# Mutating a minibinder against RaiA

The target is the ribosome-associated translation inhibitor RaiA from an Acidobacteriota bacterium, possibly a single domain of it. All structures and binding effects here are predicted from computer models, not measured.

Target sequence: MRLLLTGRQVEITSTLRRLVDARLAKLERRLGDALMSVQVVLSKEKNRFVAEIVTHARQDHILTGVGTAASWSASLTGAVKKVLQQAETVKGKWQQRKRSATSVRNLPPAVQVRAPRTRRRA

Starting design: EIGYYFFDEEIAKEISKKLGLKYEVREGDGSRYYIFRTPESNRELQREIFKAFLEIAKLEENQ

The 63-residue binder lays its first strand along the target's first strand. Binder Glu1, Gly3 and Tyr5 form backbone hydrogen bonds with target Gln9, Gly7 and Leu5, respectively. Just past the strand, binder Phe7 rests against target Leu3, Leu5 and Arg17. The binder's second helix covers the neighboring sheet, from target Arg2 and Leu4 across to Met36 and His56. Salt bridges lie around the edges.

Round 1. In simulations of the complex, the Q46E/F50A variant is predicted to bind more favorably than the starting design. Both positions lie in the second helix. Binder Gln46 only grazes target Arg8, whereas Glu46 forms a salt bridge with it. Ala50 gives up most of the packing of Phe50 against target Leu4 and Gln39. Charge pairing plausibly helps, although neither mutation is tested alone. This variant becomes the running best.

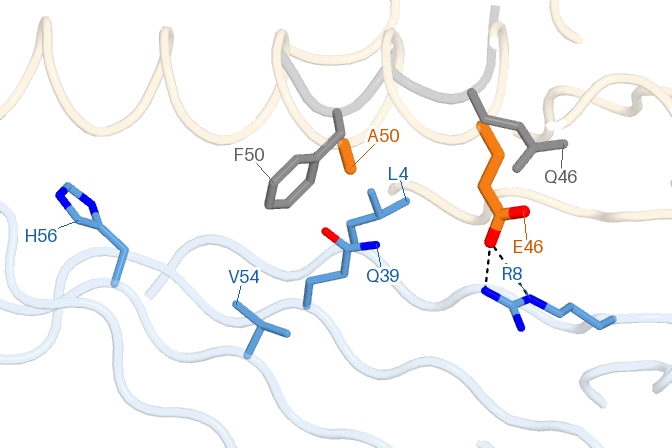
F50A and Q46E near target Leu4, Arg8 and Gln39, with old side chains gray, new ones orange and target residues blue. Throughout, dashed lines are the polar contacts of just the one model drawn; the description keeps to bonds found in a majority of the models.

Round 2. With G3Y, the modelled complex seems about as tightly bound. In the first strand, binder Tyr3 keeps the glycine's backbone bond to target Gly7, adds packing on Gln9, Val10 and Glu11, and hydrogen-bonds to Glu11. Binder Tyr33 meanwhile leaves target Arg17, which may offset the gain. The mutation is not kept.

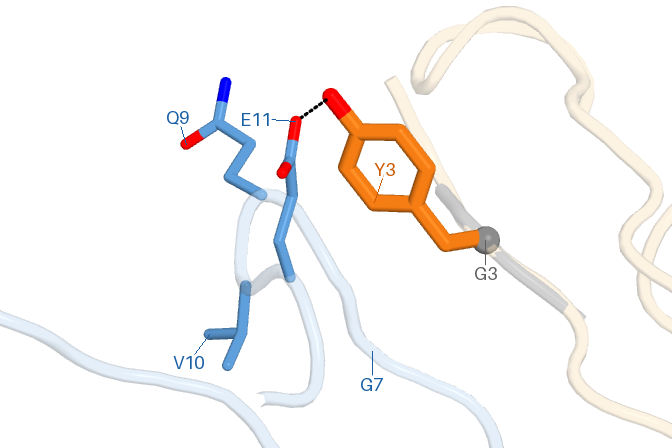
G3Y beside target Gly7, Gln9, Val10 and Glu11, with the old binder laid onto the new pose.

Round 3. The E40R variant is predicted to bind the target about as well. In the running best, the binder's loop residue Glu40 lies against target Gln9 and hydrogen-bonds to it. Arg40 finds no lasting partner, so that contact appears to be worth little. Glu40 stays.

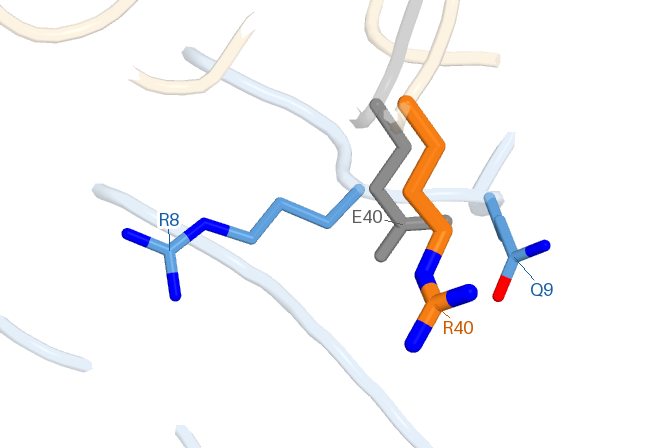
E40R near target Arg8 and Gln9.

Round 4. Engineered into the running best, I2D tightens predicted binding. At the start of the first strand, binder Ile2 leans on target Arg8, while Asp2 hydrogen-bonds to the backbone of target Gln9. Binder Glu40 loses its hold on Gln9. A small acidic group may suit this polar spot beside an arginine better than a hydrocarbon does. I2D is carried forward.

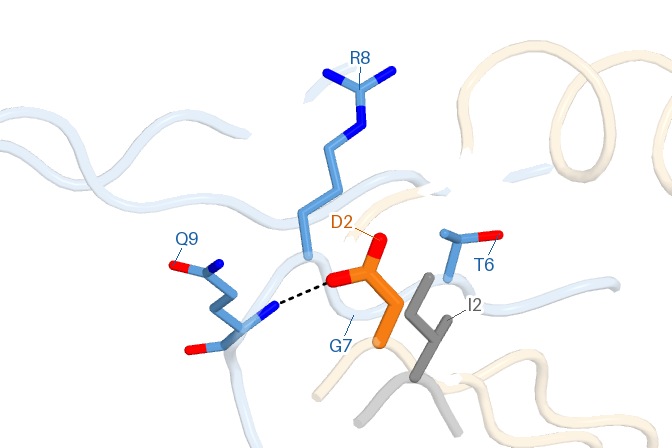
I2D beside target Thr6, Gly7, Arg8 and Gln9.

Round 5. For G3Y/D29Y/Y33L/I56D, predicted binding deteriorates relative to the running best. Binder Tyr3 packs on target Val10 and Glu11, and Asp56 gains a salt bridge to target Arg2. However, Tyr29 trades a salt bridge with target Arg18 for packing on Ser14 and Arg17, and Leu33 scarcely reaches Arg17. Binder Arg26 and Arg37 also lose their bonds to target Ile12 and Glu11, respectively. The cost cannot be assigned to one mutation, and none is kept.

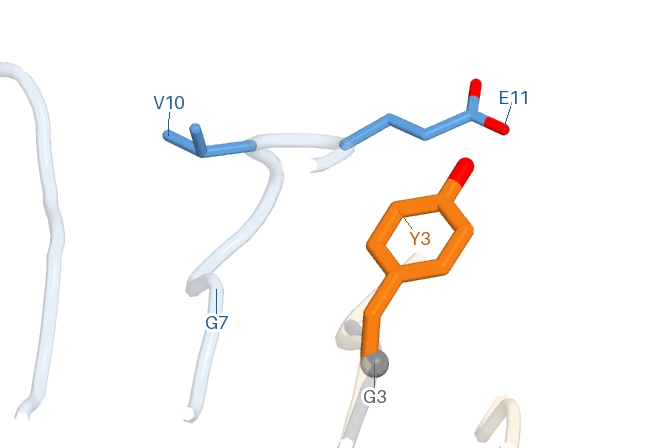
G3Y beside target Gly7, Val10 and Glu11.

Round 6. In simulations, the Y33N/E60W variant is predicted to bind far less favorably than the running best, and in a different pose. In the third strand, binder Tyr33 lies on target Arg17, whereas Asn33 contacts Ile12 and bonds to its backbone. In the second helix, Trp60 packs on target Arg2 and Leu4 but cannot replace the glutamate's salt bridge to Arg2. Either loss could unsettle the pose. The variant is dropped.

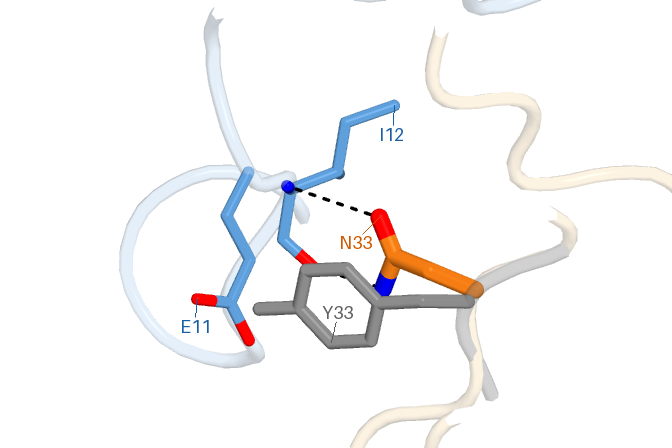
Y33N near target Glu11 and Ile12, with the old binder laid onto the new pose.

Round 7. With G3Y alone, now alongside Asp2, the modelled complex seems more loosely bound. Binder Tyr3 packs on target Val10 and Glu11 without the side-chain hydrogen bond of round 2. Binder Arg26, Tyr33 and Arg37 lose contacts with target Ile12, Arg17 and Glu11, respectively. The ring's value appears to depend on its surroundings, and Gly3 stays.

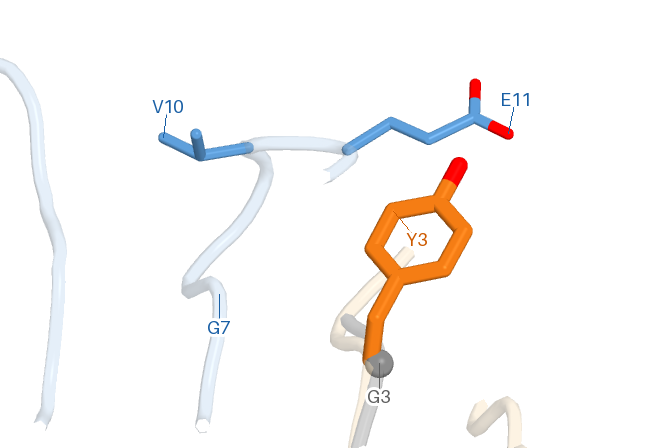
G3Y against target Gly7, Val10 and Glu11.

Round 8. The Y5N/F6V/F53L/E60Q variant is predicted to bind much worse. Binder Asn5 still pairs with target Leu5 but lacks the tyrosine's bond to the Ile12 backbone. Val6 only brushes target Leu4, and Leu53 loses the packing of Phe53 on target Leu3 and Leu4. Gln60 reduces the salt bridge with target Arg2 to a hydrogen bond. Removing these rings together probably leaves the target's leucines poorly covered. Nothing is kept.

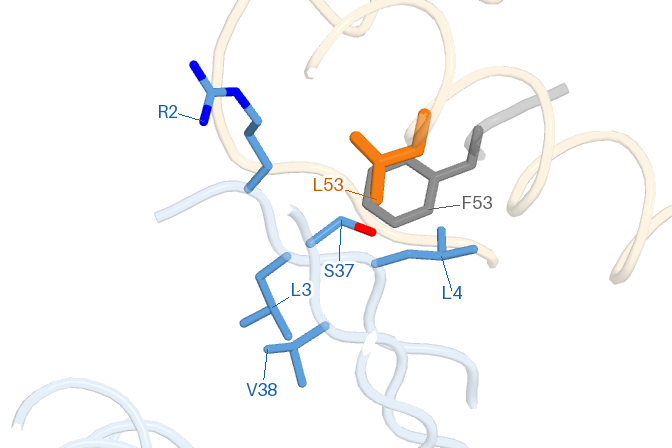
F53L near target Arg2, Leu3, Leu4, Ser37 and Val38.

Round 9. Introduced into the running best, F7M greatly loosens predicted binding. Binder Phe7 spans target Leu3, Leu5 and Arg17, where strand meets helix, but Met7 touches Leu4 instead. Binder Tyr5 also loses its packing on target Leu5 and its bond to Ile12. A flexible chain seems a poor substitute for the flat ring, even with a new salt bridge from binder Asp8 to target Arg2. Phe7 stays.

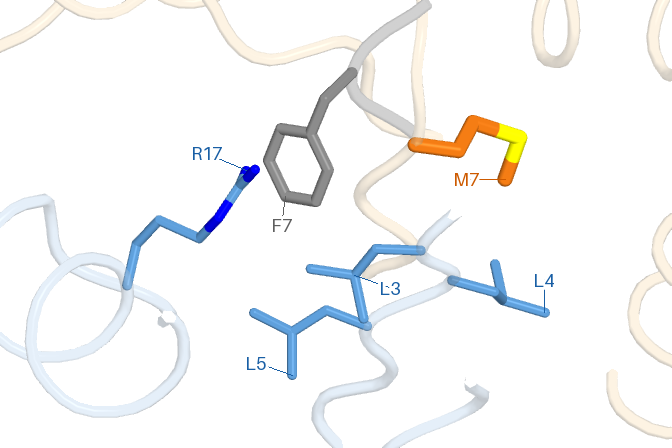
F7M among target Leu3, Leu4, Leu5 and Arg17.

Round 10. For I11F/Y33S/E46K/F53D, predicted binding deteriorates sharply, and no reliable pose emerges. In the running best, binder Ile11 in the first helix touches target Arg2, Tyr33 covers target Arg17, Glu46 pairs with target Arg8, and Phe53 covers target Leu3 and Leu4. A lysine facing arginine and an aspartate facing leucines are plausible liabilities, but the new contacts are unknown. The variant is discarded.

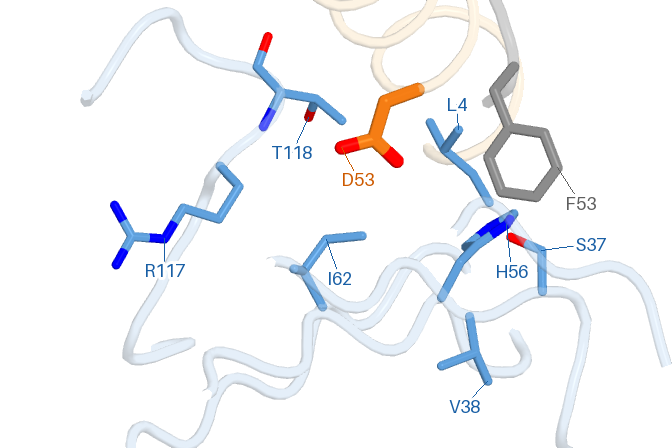
F53D laid onto the earlier design's pose, near target Leu4, Ser37, Val38, His56 and Ile62.

Round 11. In simulations, the Y5K/D29V variant is expected to bind far less favorably, again without a trustworthy pose. Lys5 puts a charge where binder Tyr5 packs on target Leu5 and Ile12, and Val29 removes the loop's acidic partner for target Arg18. Either could plausibly hurt, and neither is kept.

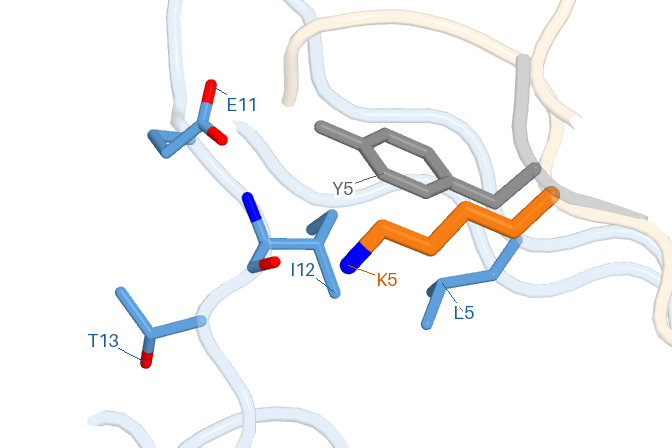
Y5K laid onto the earlier design's pose, near target Leu5, Glu11, Ile12 and Thr13.

Round 12. With F7L, the modelled complex seems much more loosely bound. Binder Leu7 reaches target Leu3 but neither Leu5 nor Arg17, and binder Tyr5 loses its bond to target Ile12. Contacts gained elsewhere do not compensate. As with methionine, hydrophobicity alone appears insufficient without the ring's shape. Phe7 remains.

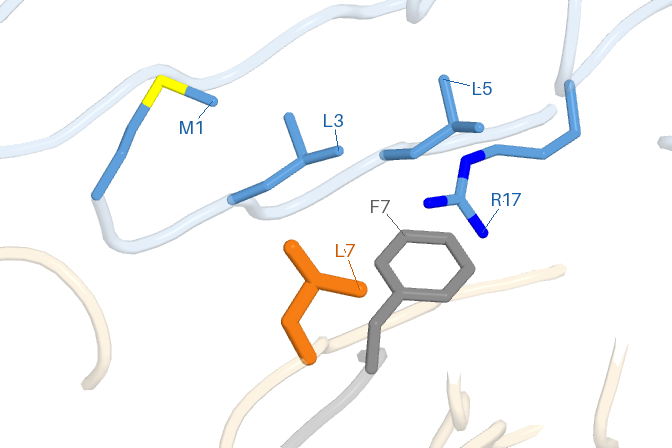
F7L among target Met1, Leu3, Leu5 and Arg17.

Round 13. The F7Y/D29Y/E60Q/E61N variant is predicted to bind much worse, with no dependable pose. It adds a hydroxyl to the binder's ring at position 7, removes the acids that pair with target Arg18 and Arg2, and shortens the side chain resting on target Met36. Without a pose, contacts cannot identify the cause. The running best stands.

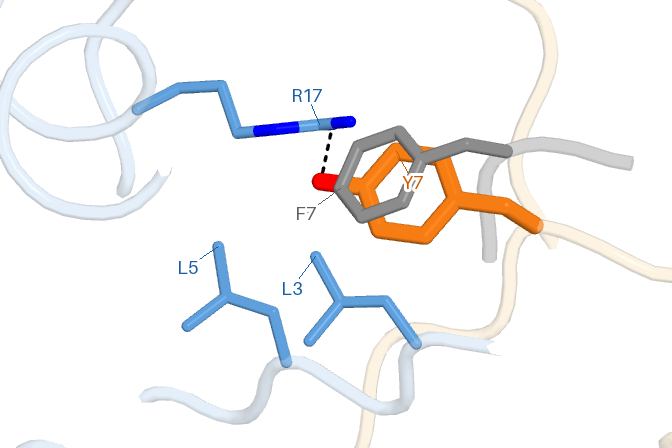
F7Y near target Leu3, Leu5 and Arg17.

Round 14. Engineered into the running best, Y4W/L54S markedly loosens predicted binding. Binder Tyr4 rests on target Thr6, while the larger Trp4 also spreads over Leu4 and Leu5. Ser54 exchanges packing on target His56 for a hydrogen bond to Gln39. The backbone bonds from binder Glu1 to target Gln9 and from binder Gly3 to target Gly7 disappear, suggesting that disturbed strand pairing outweighs the added contact. Neither mutation is kept.

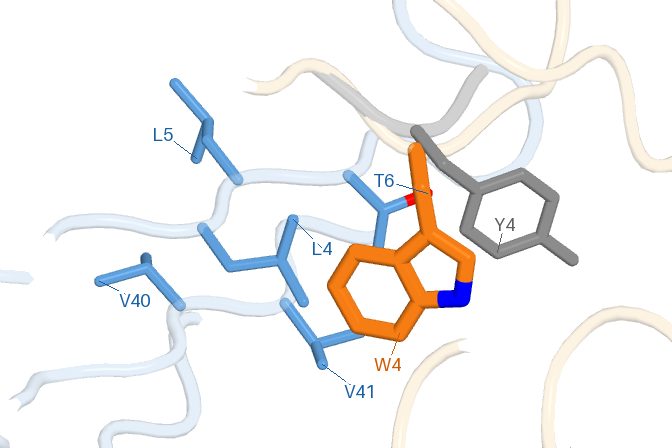
Y4W near target Leu4, Leu5, Thr6, Val40 and Val41.

Round 15. For L54I/E60D, predicted binding deteriorates severely. Binder Ile54, branched close to the helix backbone, nearly loses the leucine's contact with target His56. The shorter Asp60 keeps the salt bridge to target Arg2, while binder Arg37 loses its bridge to target Glu11. These modest shifts do not explain so large a drop. The variant is rejected.

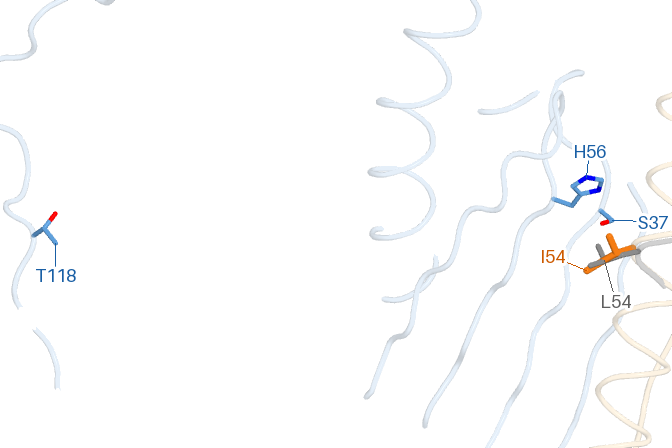
L54I near target Ser37, His56 and Thr118.

Round 16. In simulations, the F7Y/E61D variant is predicted to bind far less favorably than the running best. Binder Asp61 still rests on target Met36. Tyr7 hydrogen-bonds to target Arg17 and Asp21 but no longer packs on Leu5, and binder Tyr5 and Arg26 lose their bonds to the target's Ile12 backbone. The hydroxyl may draw the ring out of its seat, although F7Y is not isolated here. Both mutations are dropped.

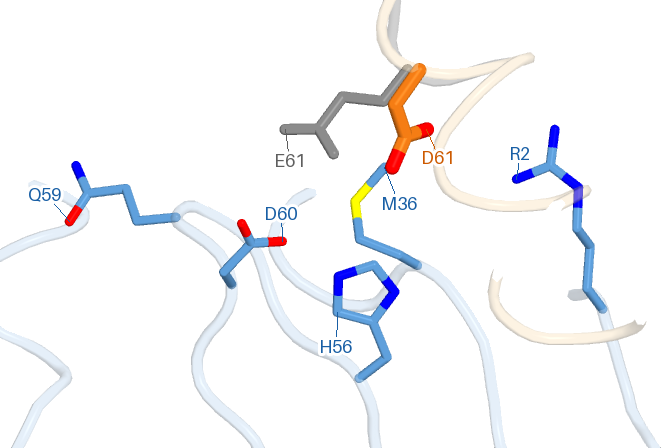
E61D near target Arg2, Met36, His56, Gln59 and Asp60.

Round 17. With E1P/G3Y/Y4H/L54M, the modelled complex seems more tightly bound. Binder Pro1 keeps the backbone bond to target Gln9 and removes a negative charge near target Glu11. Tyr3 packs on target Val10 and Glu11 and hydrogen-bonds to Glu11. His4 adds a hydrogen bond to target Thr6, and Met54 extends from target His56 to Ile62. Binder Arg26 and Arg37 give up their salt bridges to target Glu11. Since G3Y alone brings no benefit, the gain presumably comes from its companions or from the combination. All four are carried forward.

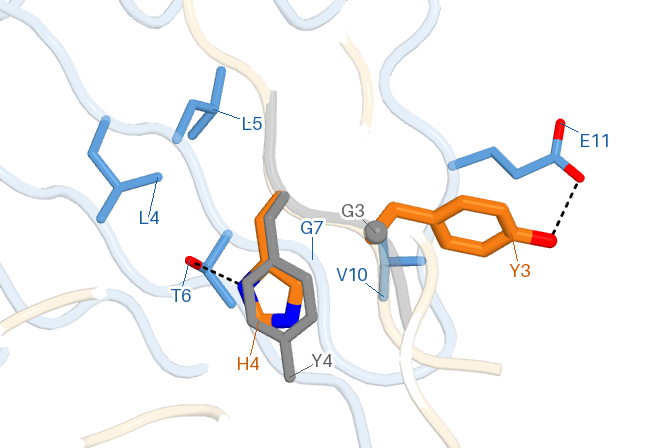
G3Y and Y4H along target Leu4, Leu5, Thr6, Gly7, Val10 and Glu11.

Round 18. The F7Y/E46D variant is predicted to bind worse. Binder Tyr7 again hydrogen-bonds to target Arg17 at the expense of packing on Leu5. Asp46 appears too short to keep the glutamate's salt bridge with target Arg8 or its contact with Thr6. Either loss may contribute, and the running best is unchanged.

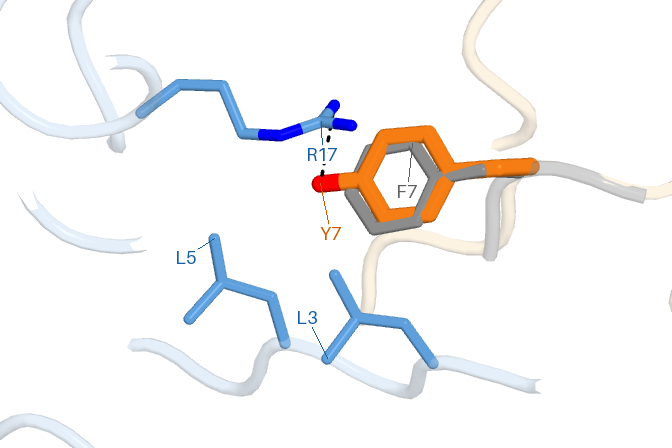
F7Y beside target Leu3, Leu5 and Arg17.

Round 19. Engineered into the running best, R43E/A57V roughly preserves predicted binding. In the second helix, Glu43 removes a positive charge near target Arg8 but makes no stable contact itself. Val57 packs against target Arg2, Met36 and Ser37, which alanine only skims, while binder Met54 slips off target Ile62. Gains and losses may cancel, and the pair is not kept.

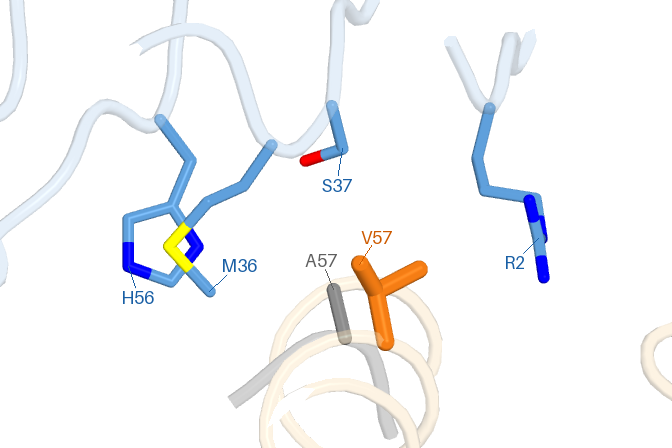
A57V near target Arg2, Met36, Ser37 and His56.

The overall best is the round 17 design, carrying E1P, I2D, G3Y, Y4H, Q46E, F50A and L54M. Its interface is modelled with confidence, and it is predicted to bind far better than the starting design.

Final design: PDYHYFFDEEIAKEISKKLGLKYEVREGDGSRYYIFRTPESNRELEREIAKAFMEIAKLEENQ

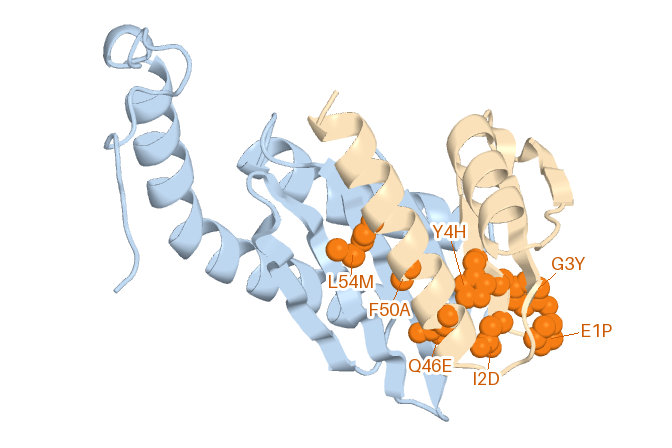
The whole final complex, with the target pale blue, the binder pale orange and side chains that differ from the start as orange spheres.

The predictions favor a binder strand that stays paired with target Leu5, Gly7 and Gln9. The clearest side-chain preference is phenylalanine at binder position 7, spanning target Leu3, Leu5 and Arg17. Methionine and leucine each fare far worse there, and every variant with tyrosine loses ground. The models also favor keeping the rings of binder Tyr5, Phe6, Tyr33 and Phe53, although that evidence comes from combined mutations.

Around this core, the predictions favor acids near the target's arginines: binder Asp2 and Glu46 by Arg8, Asp29 by Arg18, and Glu60 by Arg2. Of these, only Asp2 is tested alone. Binder position 54 appears to suit leucine or methionine, which reach target His56. Pro1, Tyr3 and His4 are favored as part of a group, while positions 40, 43 and 57 look tolerant. The changes to avoid are those that disturb the strand pairing, put charge against the target's leucines, or trade close aromatic packing for a new hydrogen bond.